Biochemist: This site on a VRR-NUC domain protein from an uncultured Caudovirales phage mixes exposed hydrophobic side chains with charges and backbone polar groups. How does a nanobody cover the greasy parts while satisfying the polar ones?

The target is: MVPVPTSYQAKSDYLQNNLLILRMRESQIQSQIIHWLEKEGWLVVKIIQTNKNGWPDLQIHKLGVTIFIEVKSENGIVSELQRYRHKQLTEAGFFVFITKSLKELQHEFITISEKLRQQRLVGNLN

The starting nanobody is: EVQLVESGGGVVQPGGSLRLSCAASGSSYDVLYTAWYRQAPGKQRELVALINTGGSTLSADSVKGRFTISRVNAKDTVYLQMNSLRPEDTALYYCYMKTTVSSGSKKYWGQGTLVTVSS

Here is the predicted structure of the unmutated complex.
Amino acid sequence: MVPVPTSYQAKSDYLQNNLLILRMRESQIQSQIIHWLEKEGWLVVKIIQTNKNGWPDLQIHKLGVTIFIEVKSENGIVSELQRYRHKQLTEAGFFVFITKSLKELQHEFITISEKLRQQRLVGNLN
Amino acid sequence: EVQLVESGGGVVQPGGSLRLSCAASGSSYDVLYTAWYRQAPGKQRELVALINTGGSTLSADSVKGRFTISRVNAKDTVYLQMNSLRPEDTALYYCYMKTTVSSGSKKYWGQGTLVTVSS
Repeated sequence: MVPVPTSYQAKSDYLQNNLLILRMRESQIQSQIIHWLEKEGWLVVKIIQTNKNGWPDLQIHKLGVTIFIEVKSENGIVSELQRYRHKQLTEAGFFVFITKSLKELQHEFITISEKLRQQRLVGNLN
Repeated sequence: EVQLVESGGGVVQPGGSLRLSCAASGSSYDVLYTAWYRQAPGKQRELVALINTGGSTLSADSVKGRFTISRVNAKDTVYLQMNSLRPEDTALYYCYMKTTVSSGSKKYWGQGTLVTVSS
């Protein structure tokens, strides 16, 4: 049960503090993911700003493969614009992952990372 | 909501071929990728191959060169062409789809189609 603030000033402070907590948790999840991906040998680029709104948070590169990762907190929302960007990227042939935790990403990603190492997907071009 | 229906499983001799189909139906959805997984008795479910709407694919090393995942443009259907089948390919094959939704992503599993490779 979520507590309800009892005054106008308390309601304003409550909302602001909850927004800060949400942003801090997502940032913490993102940092954990970046550290792990770097330890796994990926070149990780955190996207701060682009000319295209809704762009995924992370681009990662390894052996000529680029993957996009959208990081959300447990209660985070994927906006309509983010969904549109994900569609554009997948139609362009890139894999996009959306994750709410390091563990969730690790589960999906370990299998794929193993396949990339073994297949040498882009190395077949030379 | 998305429903996935697999078809094309059956019994074949070693060296034979099968083509699995996965038809997706349901409300509006934005697909991140579609995949085939398989589960042999007593084993964990494992990824076989995946494909996205742009046609990029990845496949497991154990099926490389023998299995090909593909899709048709209108994109309600994804296929797994299985050639040079071996007894160890015997498994229940599941279609899997991951979509983007406002709350993050959703995972959909089909009911599975059985492939048996025996002499």

Structural biologist: We can ask one mutation at a time. Every structure and binding effect here comes from computation, not measurement. Numbering is sequential along each chain, without an antibody scheme. Mutated residues are the binder's, and the residues they touch are the target's.

Biochemist: In CDR3, T100 rests against target R83 and I98. Does the T100S variant bind more tightly than the starting design?

Structural biologist: Yes, it is predicted to, and it becomes the running best. Serine gives up that packing but hydrogen-bonds to H86 and, through its backbone, to R83. Shedding the methyl group may let it settle closer to these polar partners.

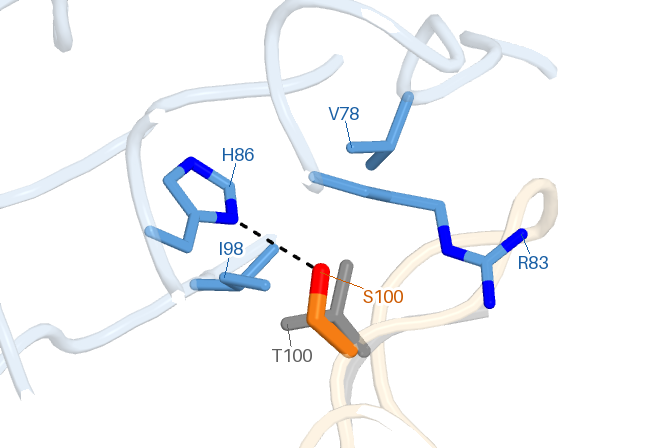
T100S, with the old side chain gray, the new one orange, and target V78, R83, H86 and I98 blue. Dashes in these pictures mark polar contacts in a single prediction; only those that persist from model to model count as bonds in the text.

Biochemist: S56 in CDR2 touches G93 and F95 and hydrogen-bonds to the G93 backbone. S56R: good idea or bad?

Structural biologist: Good idea; predicted affinity rises, so the running best now carries T100S and S56R. Arginine loses the backbone bond but still touches both residues, reaches L116 and hydrogen-bonds to Q119. Its long stem probably covers hydrophobic surface while its tip finds a polar partner. Binder Y96 also gains a hydrogen bond to target E108.

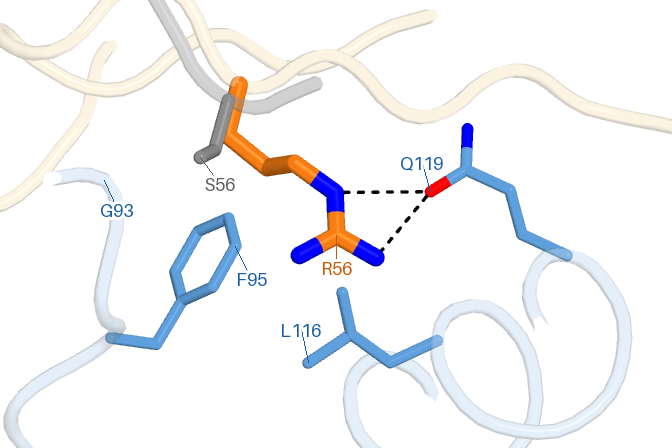
S56R beside target G93, F95, L116 and Q119.

Biochemist: L58 in CDR2 nestles among F95, I112, K115 and L116. Does L58K favour or disfavour binding?

Structural biologist: It strongly disfavours binding in the prediction. Lysine keeps F95 and I112 but loses the other two, and a charge is probably costly in this largely hydrophobic patch.

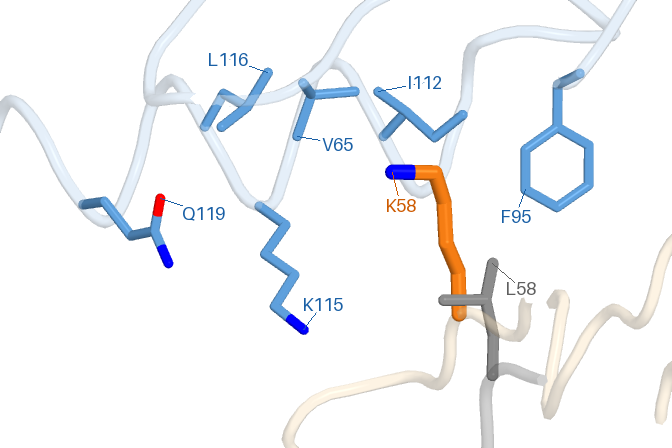
L58K among target F95, I112, K115 and L116.

Biochemist: Back to R56, which lies along G93, F95 and L116 and bonds to Q119. Does R56W strengthen binding?

Structural biologist: No, computed binding gets much weaker. Tryptophan keeps the packing and adds V65, but loses the Q119 bond, while binder L58 comes off target F95. The rigid ring may crowd its neighbour where a flexible chain fits.

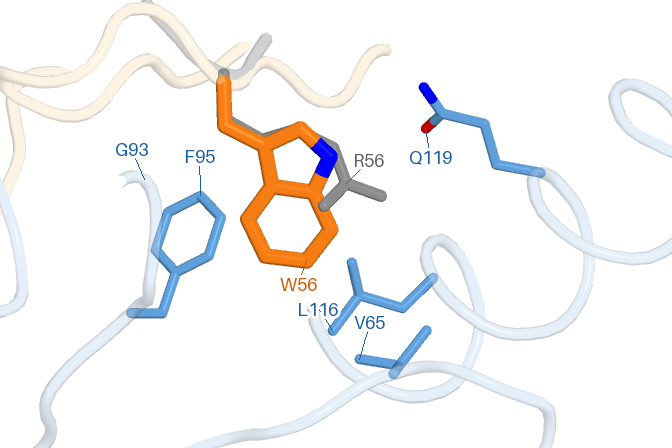
R56W with target V65, G93, F95, L116 and Q119.

Biochemist: S105 in CDR3 leans on I98. Would the nanobody bind better or worse after S105G?

Structural biologist: Far worse, by prediction. This candidate has no reliably modelled binding position, so contacts cannot explain it. Glycine might make the loop too floppy.

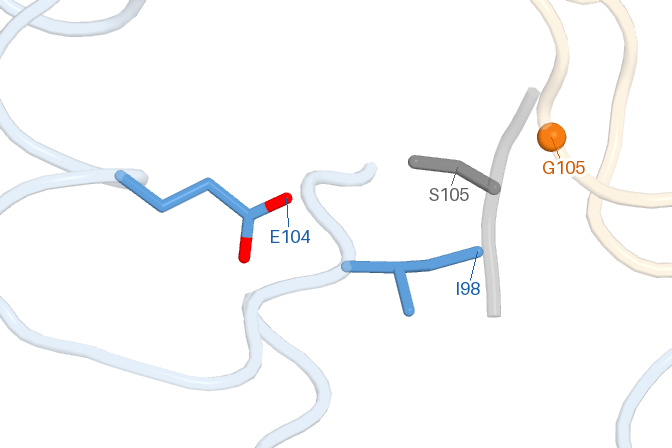
S105G near target I98 and E104.

Biochemist: L32 in CDR1 only grazes H86, T90, V96 and I98. Does the L32S variant bind more tightly than the running best?

Structural biologist: No, it is expected to bind much less tightly. Serine just brushes T90, and binder T53, S100 and S105 lose contacts with target E91, H86 and I98, respectively. Leucine may fill space that supports the neighbouring loops.

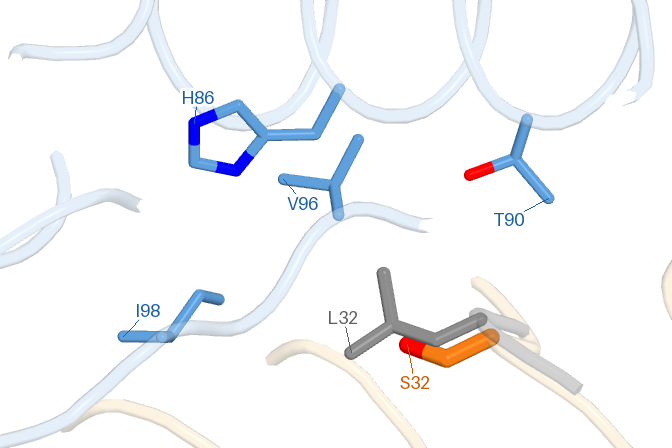
L32S facing target H86, T90, V96 and I98.

Biochemist: G54 in CDR2 makes a backbone-to-backbone hydrogen bond with T90. Is G54A a good idea?

Structural biologist: Bad idea; modelled binding drops. The bond disappears, alanine merely skims T90, E91 and G93, and binder N52 loses its hold on target G93. The turn probably needs glycine's small size or backbone freedom.

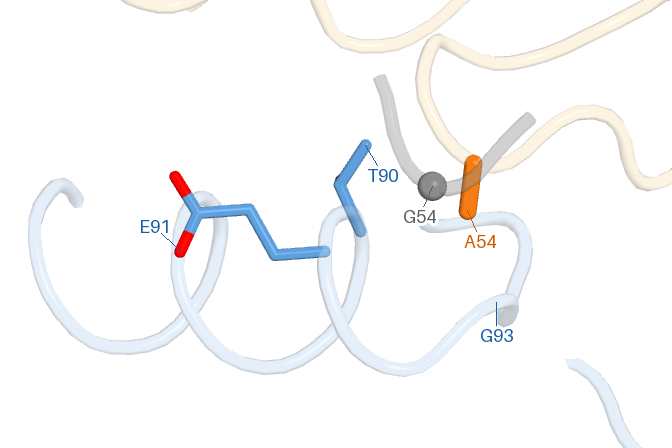
G54A next to target T90, E91 and G93.

Biochemist: V101 in CDR3 lightly touches V78 and R83. How does V101L bear on binding?

Structural biologist: It is predicted to disfavour it. Leucine makes the same faint contacts, and binder K98 stops packing against target E108. The contacts offer no clear explanation.

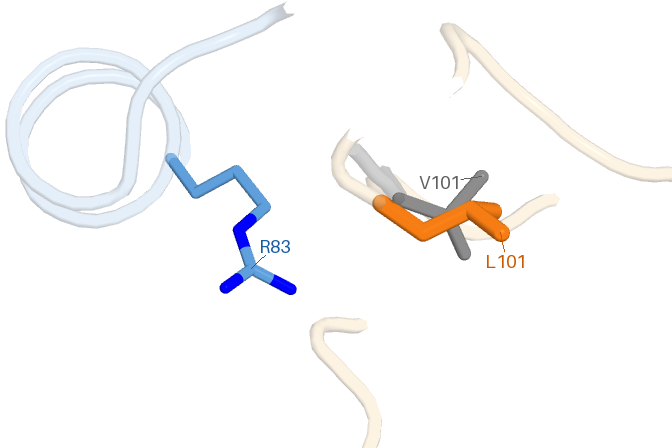
V101L beside target R83.

Biochemist: Y33 in CDR1 sits against F95 and I112 and hydrogen-bonds to E108. Does Y33K strengthen binding?

Structural biologist: No, predicted binding weakens sharply. Lysine forms a salt bridge with E108 and keeps I112, but lets go of F95. A charge pair apparently cannot replace the aromatic packing.

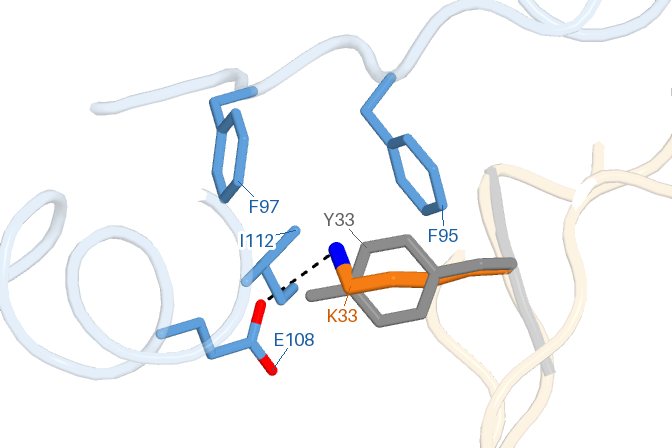
Y33K with target F95, F97, E108 and I112.

Biochemist: S103 in CDR3 hydrogen-bonds to target K100 through its backbone. Better or worse after S103R?

Structural biologist: Much worse, as computed, although that bond survives and arginine adds contact with I77. Repulsion from target K100 is possible, and binder Y96 loses packing against target E108, but the cause is uncertain.

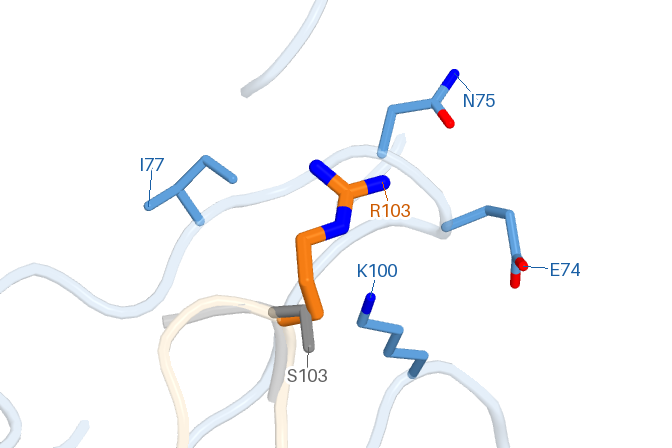
S103R near target E74, N75, I77 and K100.

Biochemist: N52 in CDR2 hydrogen-bonds to the backbone of G93 and F94, and touches G93 and F95. Does the N52Y candidate bind more tightly?

Structural biologist: No, far less tightly in the prediction. Tyrosine lies against all three residues but makes neither hydrogen bond, and binder R56 loses target F95. A compact amide seems to suit this exposed backbone better than a bulky ring.

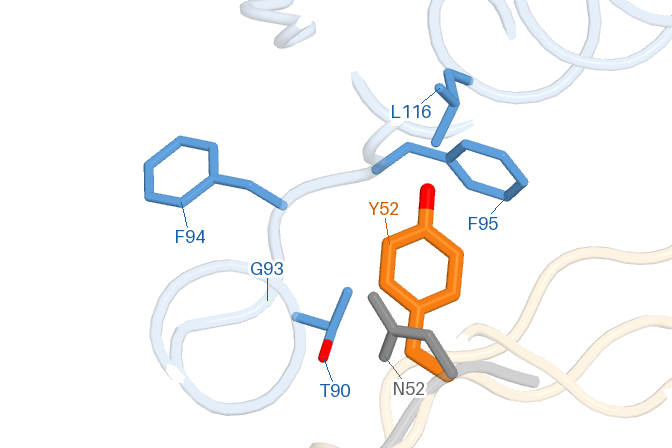
N52Y against target G93, F94 and F95.

Biochemist: L50 in CDR2 contacts F95 and I112. L50R: good idea or bad?

Structural biologist: Bad idea; expected binding drops steeply. No trustworthy arrangement of the complex emerges, so new contacts are unknown. Presumably a large, charged side chain fits poorly against these hydrophobic residues.

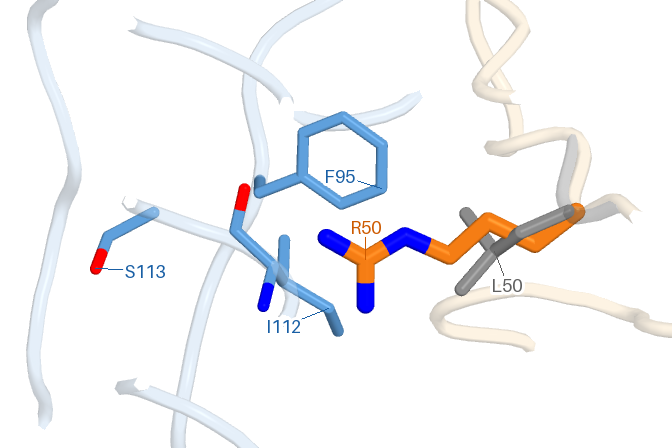
L50R laid onto the earlier design's pose, with target F95, I112 and S113.

Biochemist: Return to Y33, with its F95 and I112 packing and its E108 bond. Does Y33L favour binding?

Structural biologist: It disfavours binding, according to the prediction. Leucine makes no lasting contact with the target. Hydrophobicity alone seems insufficient without the reach of a ring.

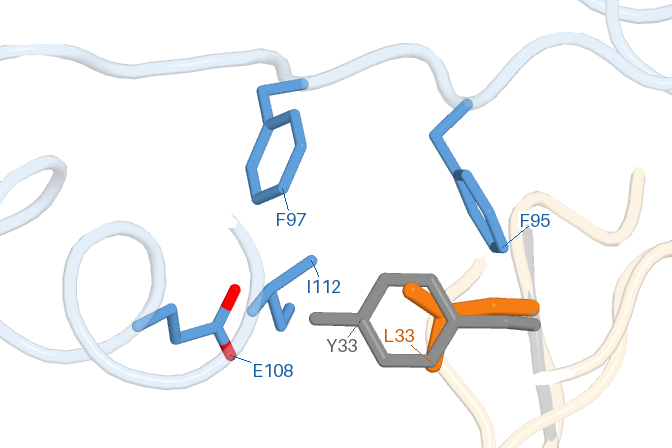
Y33L facing target F95, F97, E108 and I112.

Biochemist: Y96 in CDR3 both presses against E108 and hydrogen-bonds to it. Does Y96N strengthen binding?

Structural biologist: No, modelled binding gets weaker. Asparagine finds no steady partner, probably because it is too short to reach the glutamate.

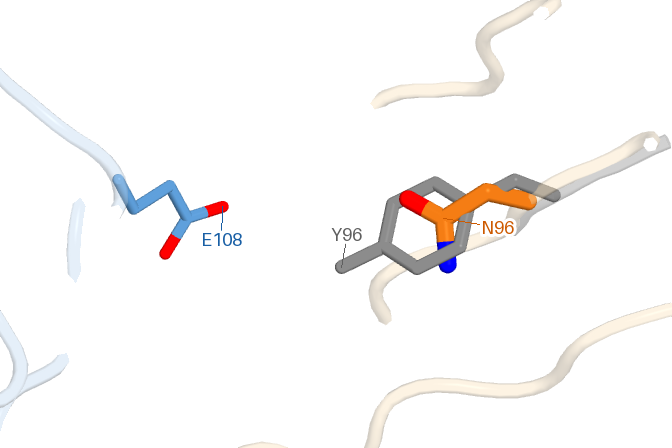
Y96N near target E108.

Biochemist: The running best still has Y33 against F95 and I112, bonded to E108. Would it bind better or worse after Y33W?

Structural biologist: Better, by prediction, and Y33W joins the running best. Tryptophan gives up the E108 bond but covers F97 as well as F95 and I112. Together with the lysine and leucine candidates, this suggests that broad aromatic contact matters more here than a polar link.

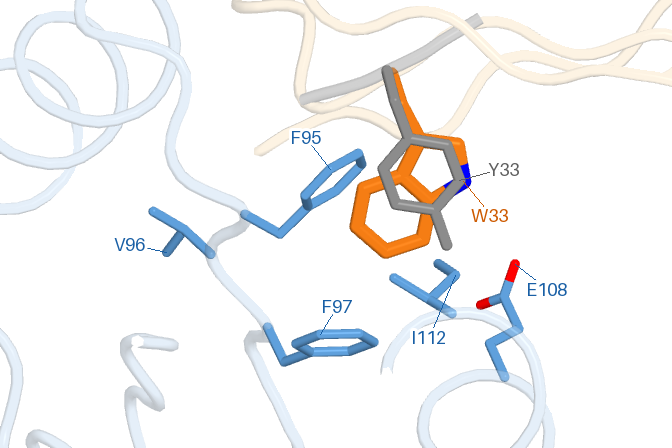
Y33W with target F95, F97, E108 and I112.

Biochemist: In that design, L58 still meets F95, I112, K115 and L116. Does the L58D variant bind more tightly?

Structural biologist: No, it is computed to bind much less tightly. Aspartate only grazes K115, and binder R56 and T57 both lose their bonds to target Q119. With either charge faring badly, the position appears to need a hydrophobic side chain.

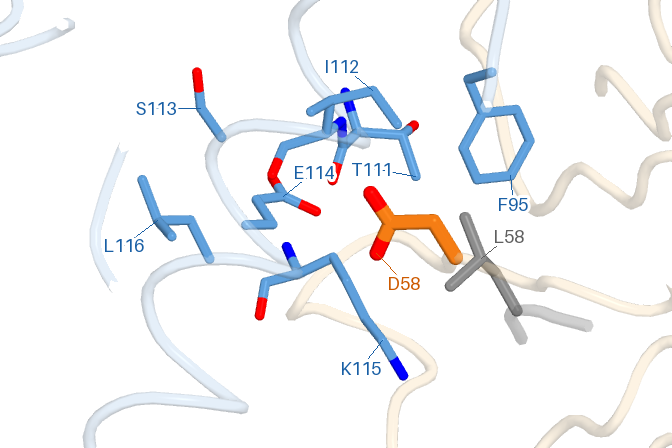
L58D among target F95, I112, K115 and L116.

Biochemist: G54 retains its backbone bond to T90. What about G54H, good idea or bad?

Structural biologist: Bad idea; predicted affinity falls. Histidine bonds to the E91 backbone and touches G93, but the nanobody shifts, and its W33 and L50 both lose target I112. As with alanine, the backbone bond to T90 goes, suggesting that a side chain disturbs this turn.

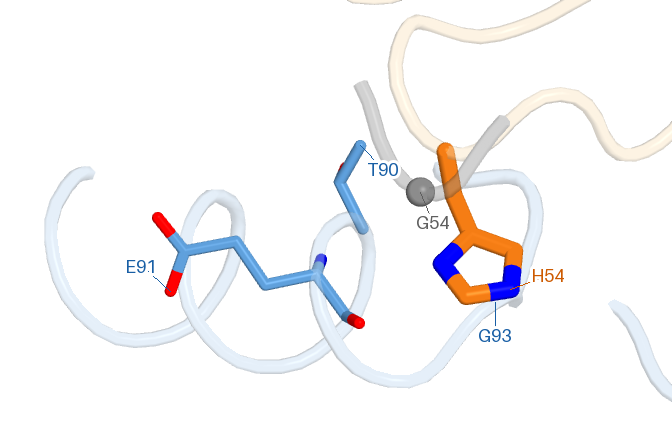
G54H next to target T90, E91 and G93.

Biochemist: G104 in CDR3 hardly contacts V78 and I98. Does G104Y favour or disfavour binding?

Structural biologist: It disfavours binding in the model. Tyrosine settles against I98 and K100, but binder S103 loses its backbone bond to target K100. Accommodating the ring may distort the loop.

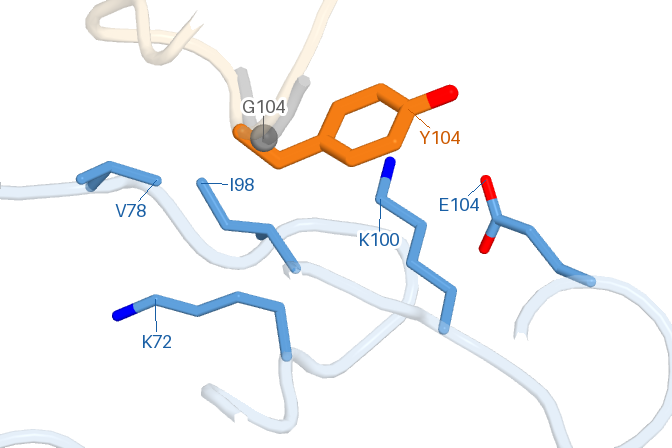
G104Y near target V78, I98 and K100.

Biochemist: Which design comes out best overall?

Structural biologist: The one carrying T100S, S56R and Y33W, which is predicted to bind far better than the start, with a confidently modelled interface.

Its sequence is: EVQLVESGGGVVQPGGSLRLSCAASGSSYDVLWTAWYRQAPGKQRELVALINTGGRTLSADSVKGRFTISRVNAKDTVYLQMNSLRPEDTALYYCYMKTSVSSGSKKYWGQGTLVTVSS

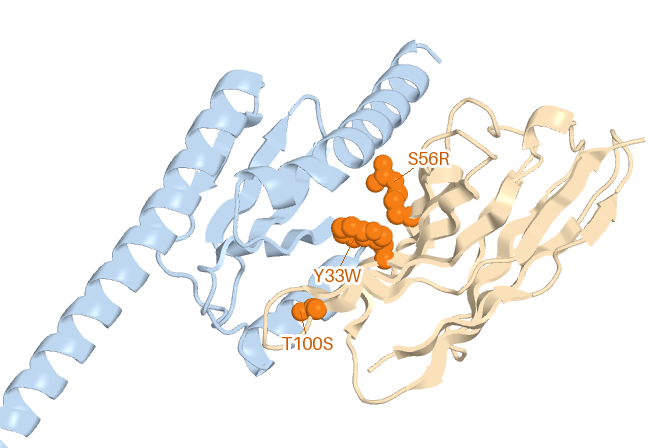
The whole final complex, with the target pale blue, the binder pale orange, and the side chains from Y33W, S56R and T100S as orange spheres.

Biochemist: So what does this target want from a binder?

Structural biologist: The predictions favour a hydrophobic centre over target F95, F97, I112 and L116, supplied by a large aromatic at binder position 33 and leucines at 50 and 58. Beside it, they favour a long, flexible, polar-tipped residue at 56 that reaches target Q119.

Around that centre they favour closely fitted polar contacts: binder N52 and G54 against the target backbone, a small serine at 100 by target R83 and H86, and binder Y96 reaching target E108. Binder D30, D61 and K98 form modelled salt bridges with target R83, K115 and E108, though no candidate tests them.

They argue against charges at binder 33, 50 and 58, bulky rings at 52 and 56, a side chain at 54, and enlarging 101, 103 or 104. They also favour keeping binder L32 and S105, whose modest contacts understate their predicted importance. A new contact is often a poor trade when it costs a backbone hydrogen bond or a neighbour's packing.